Biochemist: The target is an Actinomycetota protein containing a fluoroacetyl-CoA-specific thioesterase-like domain: MSLEPGLQGSVSTVVVADNTALAQGTGPVRSLSTPAMVVLMEKAALRAIADHLPEDRATVGTHLDVSHLAPTRVGMTIKASATLTAVEGRRLLFEVSTEDEAGVVGRGTHERVVIVLEAFEHKLRNR

The starting binder is an antibody Fv, with heavy (HC) and light (LC) chains each numbered sequentially: VH: DVKLVESGGGLVKLGGSLKLSCAASGFTFRTHWMSWVRQTPEKRLELVAVIQPGGSSTYYPDTVKGRFTISRDNAQNTLYLQMSSLKSEDTALYYCARWDISKGGALEYWGQGTTLTVSS VL: DVVMTQTPLSLPVSLGDQASISCRSSQSLEDGAILVIRHWYLQKPGQSPKLLIYKVSNRASGVPDRFSGSGSGTDFTLKISRVEAEDLGVYFCSQVLRDLTTFGGGTKLEIK

Here is the predicted structure of the unmutated complex.
């Protein structure tokens, strides 16, 4: 297992009607919703560590502190990027950002915790 | 302790080229956004370049776009600024600075600077 | 172009006075749904600039609580409740718009 600071990941998508604030019920405008931007940031973090976890391990999100700084129209491409900045036991700290054709759209931090998948699912079933 | 040490400044003829370096220590360089900021003889500050940790995205104001290139070597903990087509307006003290994404792009750590003088 | 205007350009004070430095952006960006992030820096004589306040009102590490920032719309302000000799220098406001920073022209804080 080689979780070390400096691991990076990214994802890109085109803004479509389904990932706008209007479609997601988070506002009346047809621009990328804040929740949809956050999903991309988390996916970028997952991509950063995808090849560095054993098959019996996964991560769960535990913290987000992000700003959505500019709107992105339907039809524009949005790219989310993540960098693993610290590893503190099972706790993984990321810096995340998004950009579109006009520049930076969002920035912030994200934390995830490494779990043993079977043990986590067992505890979840017995709640 | 965070340290940023710039080098490579000097006297360059109008239209010339020069490459600045910045040696970083005291933090995990490869995980941080980095920038170059210049201070003119009139003491005005101007950001001239920003680079993401992996180097995949770079950003420039219109005043230097197309003439300046920021780059990094994460194995050597070194930031670079390649400058070309130099103009008299590029005369300045050039600082290397850490651009802190979690603080909204604040420039928390600065080097001591290296001077570029462009002569006609 | 967005212009950052600082006032005053020079601010003479006596030790122990309050000081107030203002910065104004040439345009309100809030109407366009584009948010800017605002910071303050101090450059002491012979030194590099250092971060004082980030995100309008958060003090950087090691910055005393006599420094405070506030702002709304196009205007934001740095206040020093009791000026000390170590506070002398040039203060710069800045804003980050997407990927780029613009700085104000500076305010020199000086004794007298």

How does it sit on the target?

Structural biologist: It has no reliably predicted placement. All structures and binding effects here are computed, not measured.

Biochemist: Is HC Ser57Glu + LC Ala33Gly predicted to bind worse than the start, our reference?

Structural biologist: Neither original residue, in CDR-H2 and CDR-L1, has a known partner. Yes, it is predicted to be worse, and its placement stays uncertain.

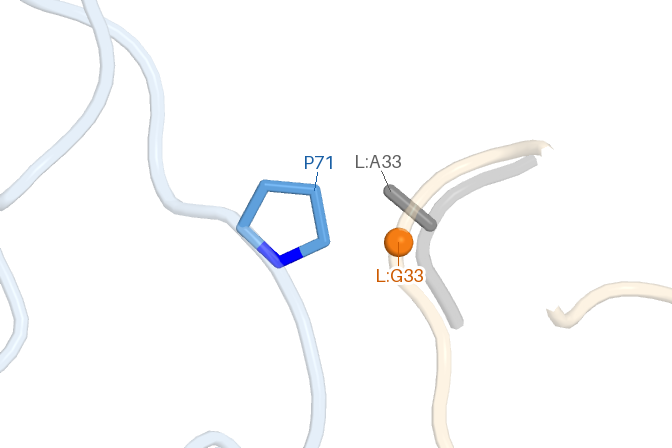
LC Ala33Gly near target Pro71, with the old side chain gray, the new one orange and target residues blue. The close-ups each come from a single predicted structure, whose polar contacts are dashed; the description keeps to bonds found in a majority of the models.

Biochemist: Is HC Gly54Tyr + HC Ser102Asn + LC Ile37Trp + LC Arg98Tyr expected to increase affinity?

Structural biologist: These span four loops, with no established contacts. No, a decrease is expected. Three added aromatics bring no settled binding mode.

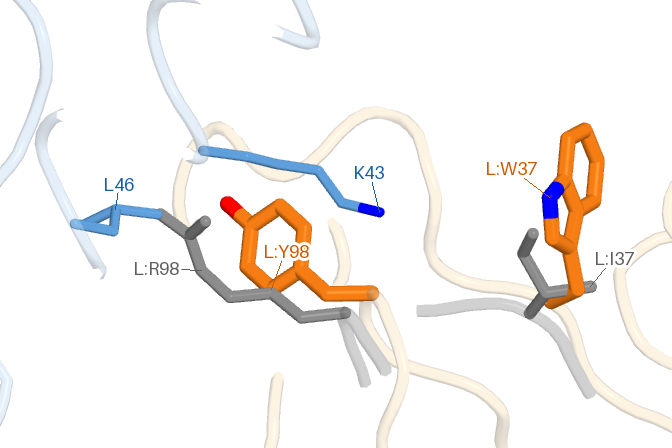
LC Arg98Tyr and LC Ile37Trp with target Lys43 and Leu46, the old binder overlaid on the new pose.

Biochemist: Would HC Thr31Leu + HC Trp99Gln + HC Gly104Gln + LC Asp99Phe be expected to raise or lower binding?

Structural biologist: The originals, in CDR-H1, CDR-H3 and CDR-L3, have no assignable partners. It is predicted to lower it, with no dependable interface to show why.

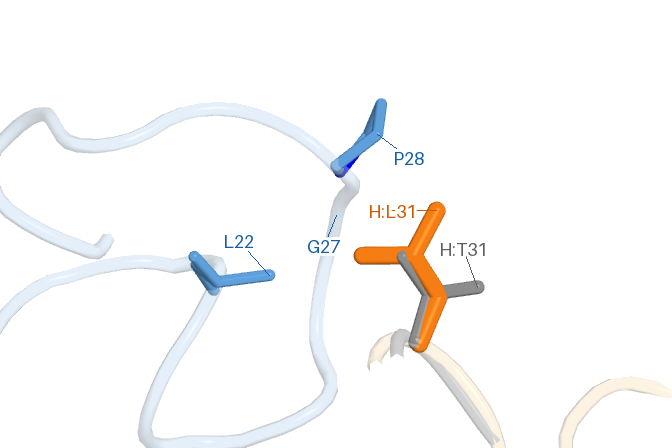
HC Thr31Leu with target Leu22, Gly27 and Pro28, the old binder overlaid on the new pose.

Biochemist: Does HC Ser57Asp + LC Ile34Val strengthen the predicted hold?

Structural biologist: What the serine and the CDR-L1 isoleucine touch is unknown. No, predicted binding gets weaker. Adding a charge and trimming a methyl leaves the pose unresolved.

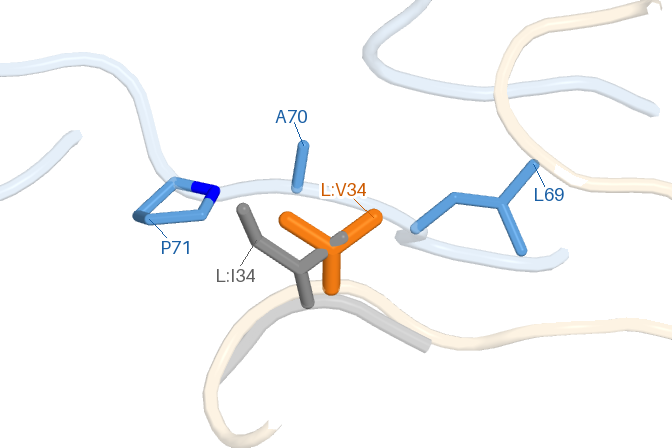
LC Ile34Val with target Leu69, Ala70 and Pro71.

Biochemist: Would HC Gly54Gln + HC Gly104Leu hurt the modelled grip?

Structural biologist: Neither glycine has a defined contact. Yes, it is predicted to weaken, again without a clear placement. Replacing glycines may restrict the loops, but that is conjecture.

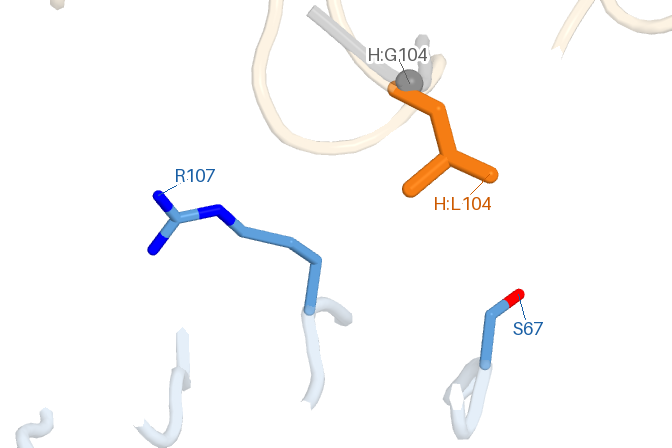
HC Gly104Leu with target Ser67 and Arg107.

Biochemist: Is HC Thr28Asn + HC Ser57Phe predicted to be a stronger binder?

Structural biologist: Both small hydroxyl residues lack known partners. No, it is computed to be weaker, and no trustworthy contacts emerge to explain it.

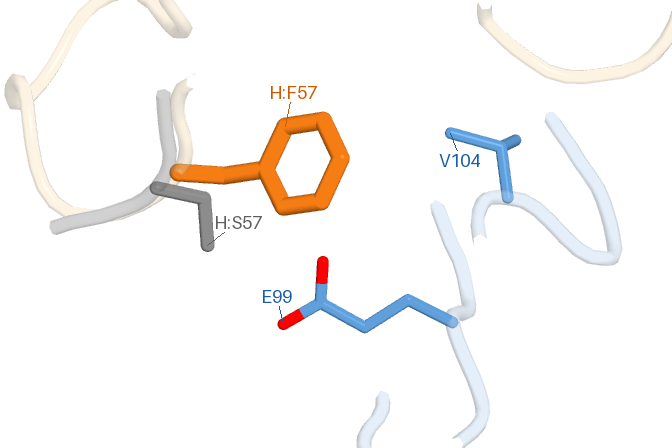
HC Ser57Phe with target Glu99 and Val104.

Biochemist: Is HC Arg30Ser + LC Asp99Ala computed to bind worse than the reference?

Structural biologist: Neither charged residue can be paired with anything. Yes, it is predicted to be worse. The docking remains ambiguous, so the start stays our reference.

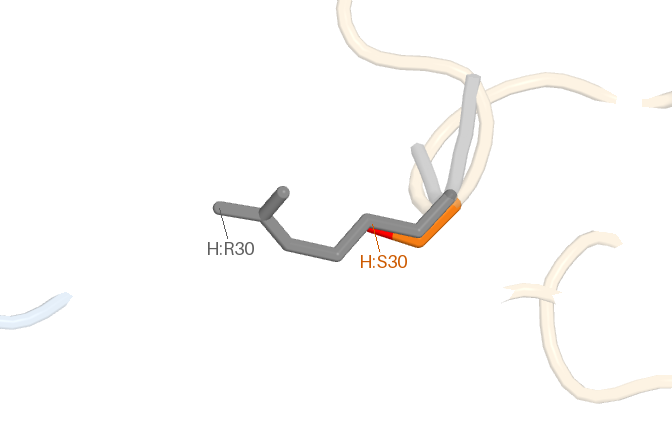
HC Arg30Ser, the old binder overlaid on the new pose, with no target residue close enough to draw.

Biochemist: Is HC Thr31Val + HC Trp99Glu + HC Lys103Pro + LC Ile34Val expected to increase affinity?

Structural biologist: Again, the originals have no assigned contacts. Yes, a large increase is expected, and this becomes the reference. A defined interface appears. HC Val31 nestles against target Pro5, Thr83 and Thr85, and LC Val34 against target Ala70. HC Glu99 forms a salt bridge with target Arg107, on which HC Pro103 also rests.

Gaining an acid and losing a lysine plausibly suits that arginine, while the valines supply compact nonpolar surfaces. No mutation earns the credit alone, and LC Ile34Val also appeared in a mutant predicted to be weaker.

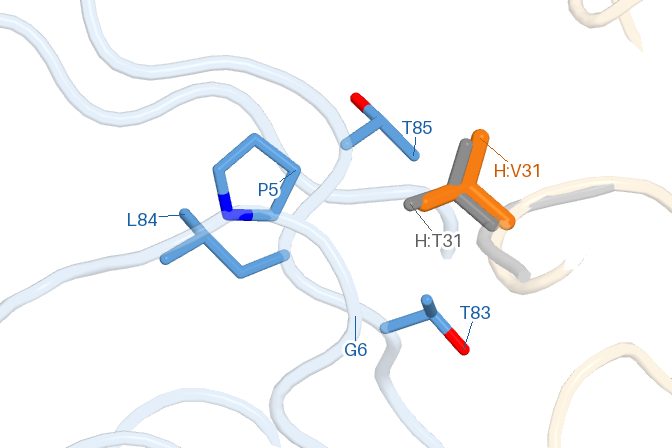
HC Thr31Val with target Pro5, Gly6, Thr83, Leu84 and Thr85.

Biochemist: Would HC Gly104Phe + LC Arg98Ala be expected to raise or lower binding from there?

Structural biologist: The glycine grazes target Arg107. LC Arg98 makes a salt bridge with target Asp100, lies against Ala102 and Gly103, and hydrogen-bonds to the backbone of Gly103 and Val104. Predicted binding drops sharply, and the pose becomes uncertain. Alanine cannot reproduce that polar network, and phenylalanine may add crowding.

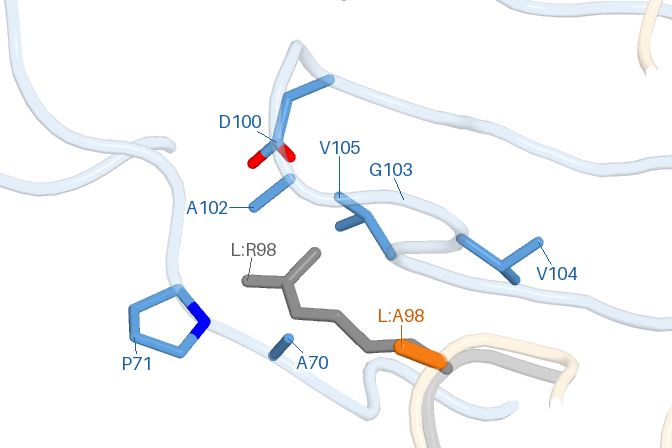
LC Arg98Ala overlaid on the reference pose, with target residues including Asp100, Ala102, Gly103 and Val104.

Biochemist: Does HC Val31Asn + HC Ser57Asn + LC Leu35Gln + LC Thr101Val strengthen the modelled hold?

Structural biologist: HC Val31 occupies its patch by target Pro5, and HC Ser57 hydrogen-bonds to target Glu99. LC Leu35 packs against target Leu69, their backbones hydrogen-bonded, while LC Thr101 has no lasting contact. No, predicted binding gets much weaker, with no reliable pose. Polar amides probably suit the valine's and leucine's packing sites poorly.

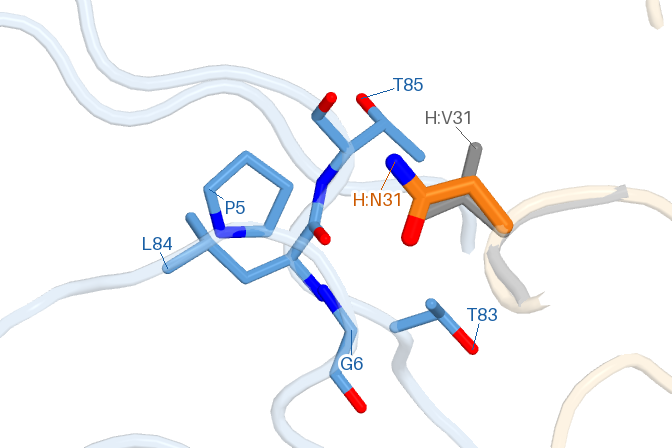
HC Val31Asn overlaid on the reference pose, with target residues including Pro5, Thr83 and Thr85.

Biochemist: Would HC Gln52Met + LC Arg98Gly be expected to hurt the grip?

Structural biologist: The glutamine only brushes target Ser81, Ser97 and Glu99, while the arginine engages the target's Asp100 loop. Yes, it is predicted to weaken greatly, leaving the placement unclear. Both mutants removing this arginine from the defined interface fare badly, which suggests an anchor, though neither tests it alone.

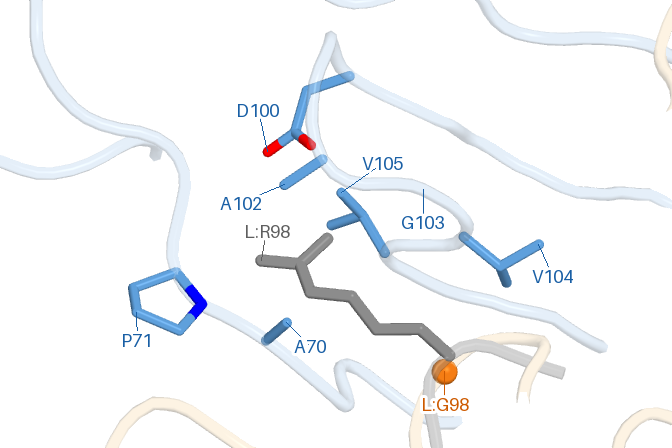
LC Arg98Gly overlaid on the reference pose, with target residues including Asp100, Gly103 and Val104.

Biochemist: Is HC Arg30Ser + HC Tyr59Asp + LC Val34Ala + LC Ile37Tyr predicted to be a stronger binder?

Structural biologist: HC Arg30 hydrogen-bonds to the target's Pro5 backbone and lies along Gly6. HC Tyr59 hydrogen-bonds to target Glu99 and covers Val104. LC Val34 and Ile37 meet target Ala70 and Leu69, respectively. No, it is computed to be far weaker, without a convincing pose. Aspartate could repel target Glu99, serine and alanine offer less reach, and tyrosine may be too bulky.

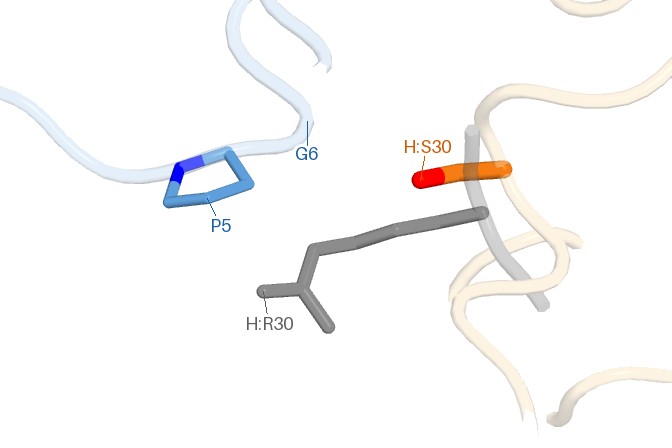
HC Arg30Ser with target Pro5 and Gly6.

Biochemist: Is HC Arg30Lys + HC Ser56Gly + HC Gly104Ser + LC Leu35Phe computed to bind worse than the reference?

Structural biologist: HC Arg30 and LC Leu35 hold target Pro5 and Leu69, respectively, while HC Ser56 and Gly104 just skim target Lys79 and Arg107. Yes, it is predicted to be much worse. None of the replacements keeps a stable contact. LC Val34 also loses its packing with target Ala70, and LC Arg98 with target Gly103, suggesting that even conservative swaps together can shift the binder.

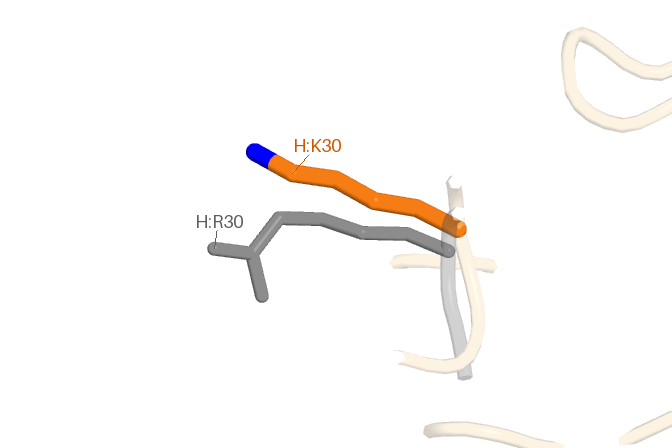
HC Arg30Lys, the old binder overlaid on the new pose, with no target residue near enough to show.

Biochemist: Is HC Arg30Lys + HC Gly54Tyr + HC Ser57Asp + LC Ala33Leu expected to increase affinity?

Structural biologist: HC Arg30 and Ser57 make their hydrogen bonds. HC Gly54 lightly touches target Gln8, as LC Ala33 does target Leu69, Ala70 and Pro71. No, a large decrease is expected, and the pose is no longer dependable. Aspartate would face target Glu99, the larger residues may not fit, and lysine may be a poor substitute for arginine's hydrogen bonding.

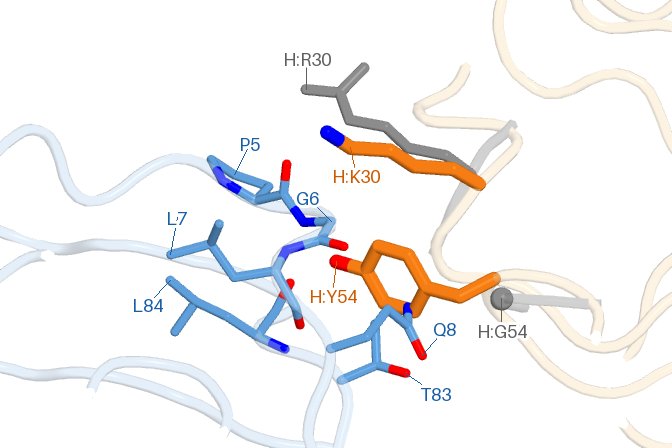
HC Arg30Lys and HC Gly54Tyr overlaid on the reference pose, with target residues including Pro5, Gly6 and Gln8.

Biochemist: Would HC Asp100Ser + LC Asp99Ser be expected to raise or lower binding?

Structural biologist: HC Asp100 has no persistent partner. LC Asp99 packs against target Val104 and forms a salt bridge with target Arg107. Predicted binding rises, making this the reference. HC Ser100 still has no stable contact, and LC Ser99 keeps the packing but loses the salt bridge. The contacts don't explain the gain. Perhaps, with HC Glu99 already pairing with that arginine, the extra acids cost more to desolvate than they return.

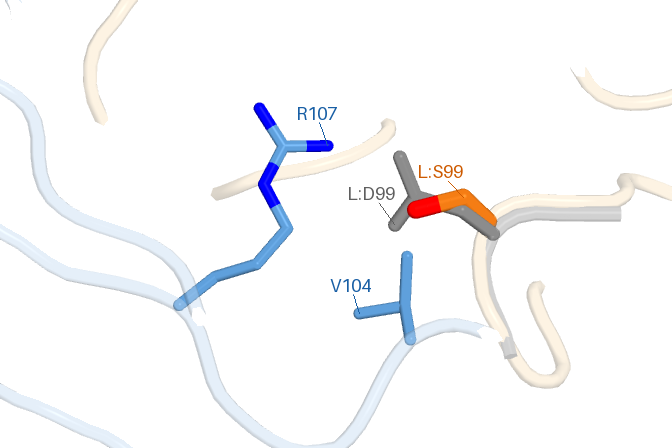
LC Asp99Ser with target Val104 and Arg107.

Biochemist: Which design comes out best overall?

Structural biologist: That one, with a confidently modelled interface and far better predicted binding than the start. It carries HC Thr31Val + HC Trp99Glu + HC Asp100Ser + HC Lys103Pro + LC Ile34Val + LC Asp99Ser.

Its sequence is: VH: DVKLVESGGGLVKLGGSLKLSCAASGFTFRVHWMSWVRQTPEKRLELVAVIQPGGSSTYYPDTVKGRFTISRDNAQNTLYLQMSSLKSEDTALYYCARESISPGGALEYWGQGTTLTVSS VL: DVVMTQTPLSLPVSLGDQASISCRSSQSLEDGAVLVIRHWYLQKPGQSPKLLIYKVSNRASGVPDRFSGSGSGTDFTLKISRVEAEDLGVYFCSQVLRSLTTFGGGTKLEIK

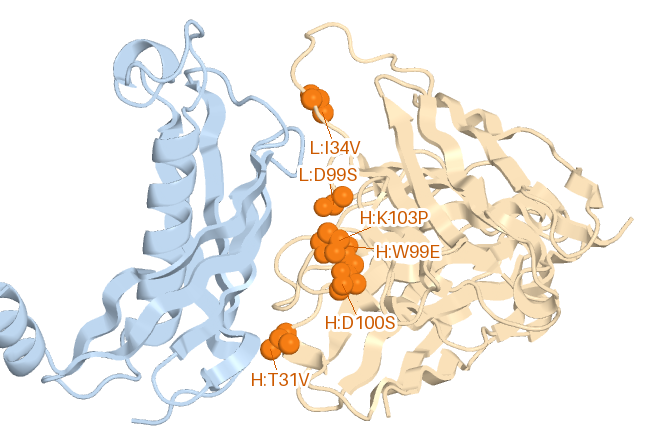
The final complex, target pale blue and binder pale orange, with side chains that differ from the start as orange spheres.

Biochemist: What does this target want from a binder?

Structural biologist: The predictions favor two complementary charges: an acid at HC 99 for target Arg107, and arginine at LC 98 for target Asp100 and the nearby backbone. They favor arginine at HC 30 for the target's Pro5 backbone, and neutral hydrogen-bond donors, with HC Ser57 and Tyr59 serving target Glu99, and HC Trp33 serving target Glu95.

Aliphatic residues supply much of the packing. HC Val31, Pro53 and Ile101 cover the target strand bearing Thr83 and Thr85, while LC Ala33, Val34, Leu35 and Ile37 line the target's Leu69 to Pro71 loop.

Since mutations always came in groups, the warnings are inferences. The predictions disfavor replacing either arginine, putting acids beside target Glu99, and making the packing residues polar or bulkier. They also prefer serines to aspartates at HC 100 and LC 99 together, so not every salt bridge need be kept.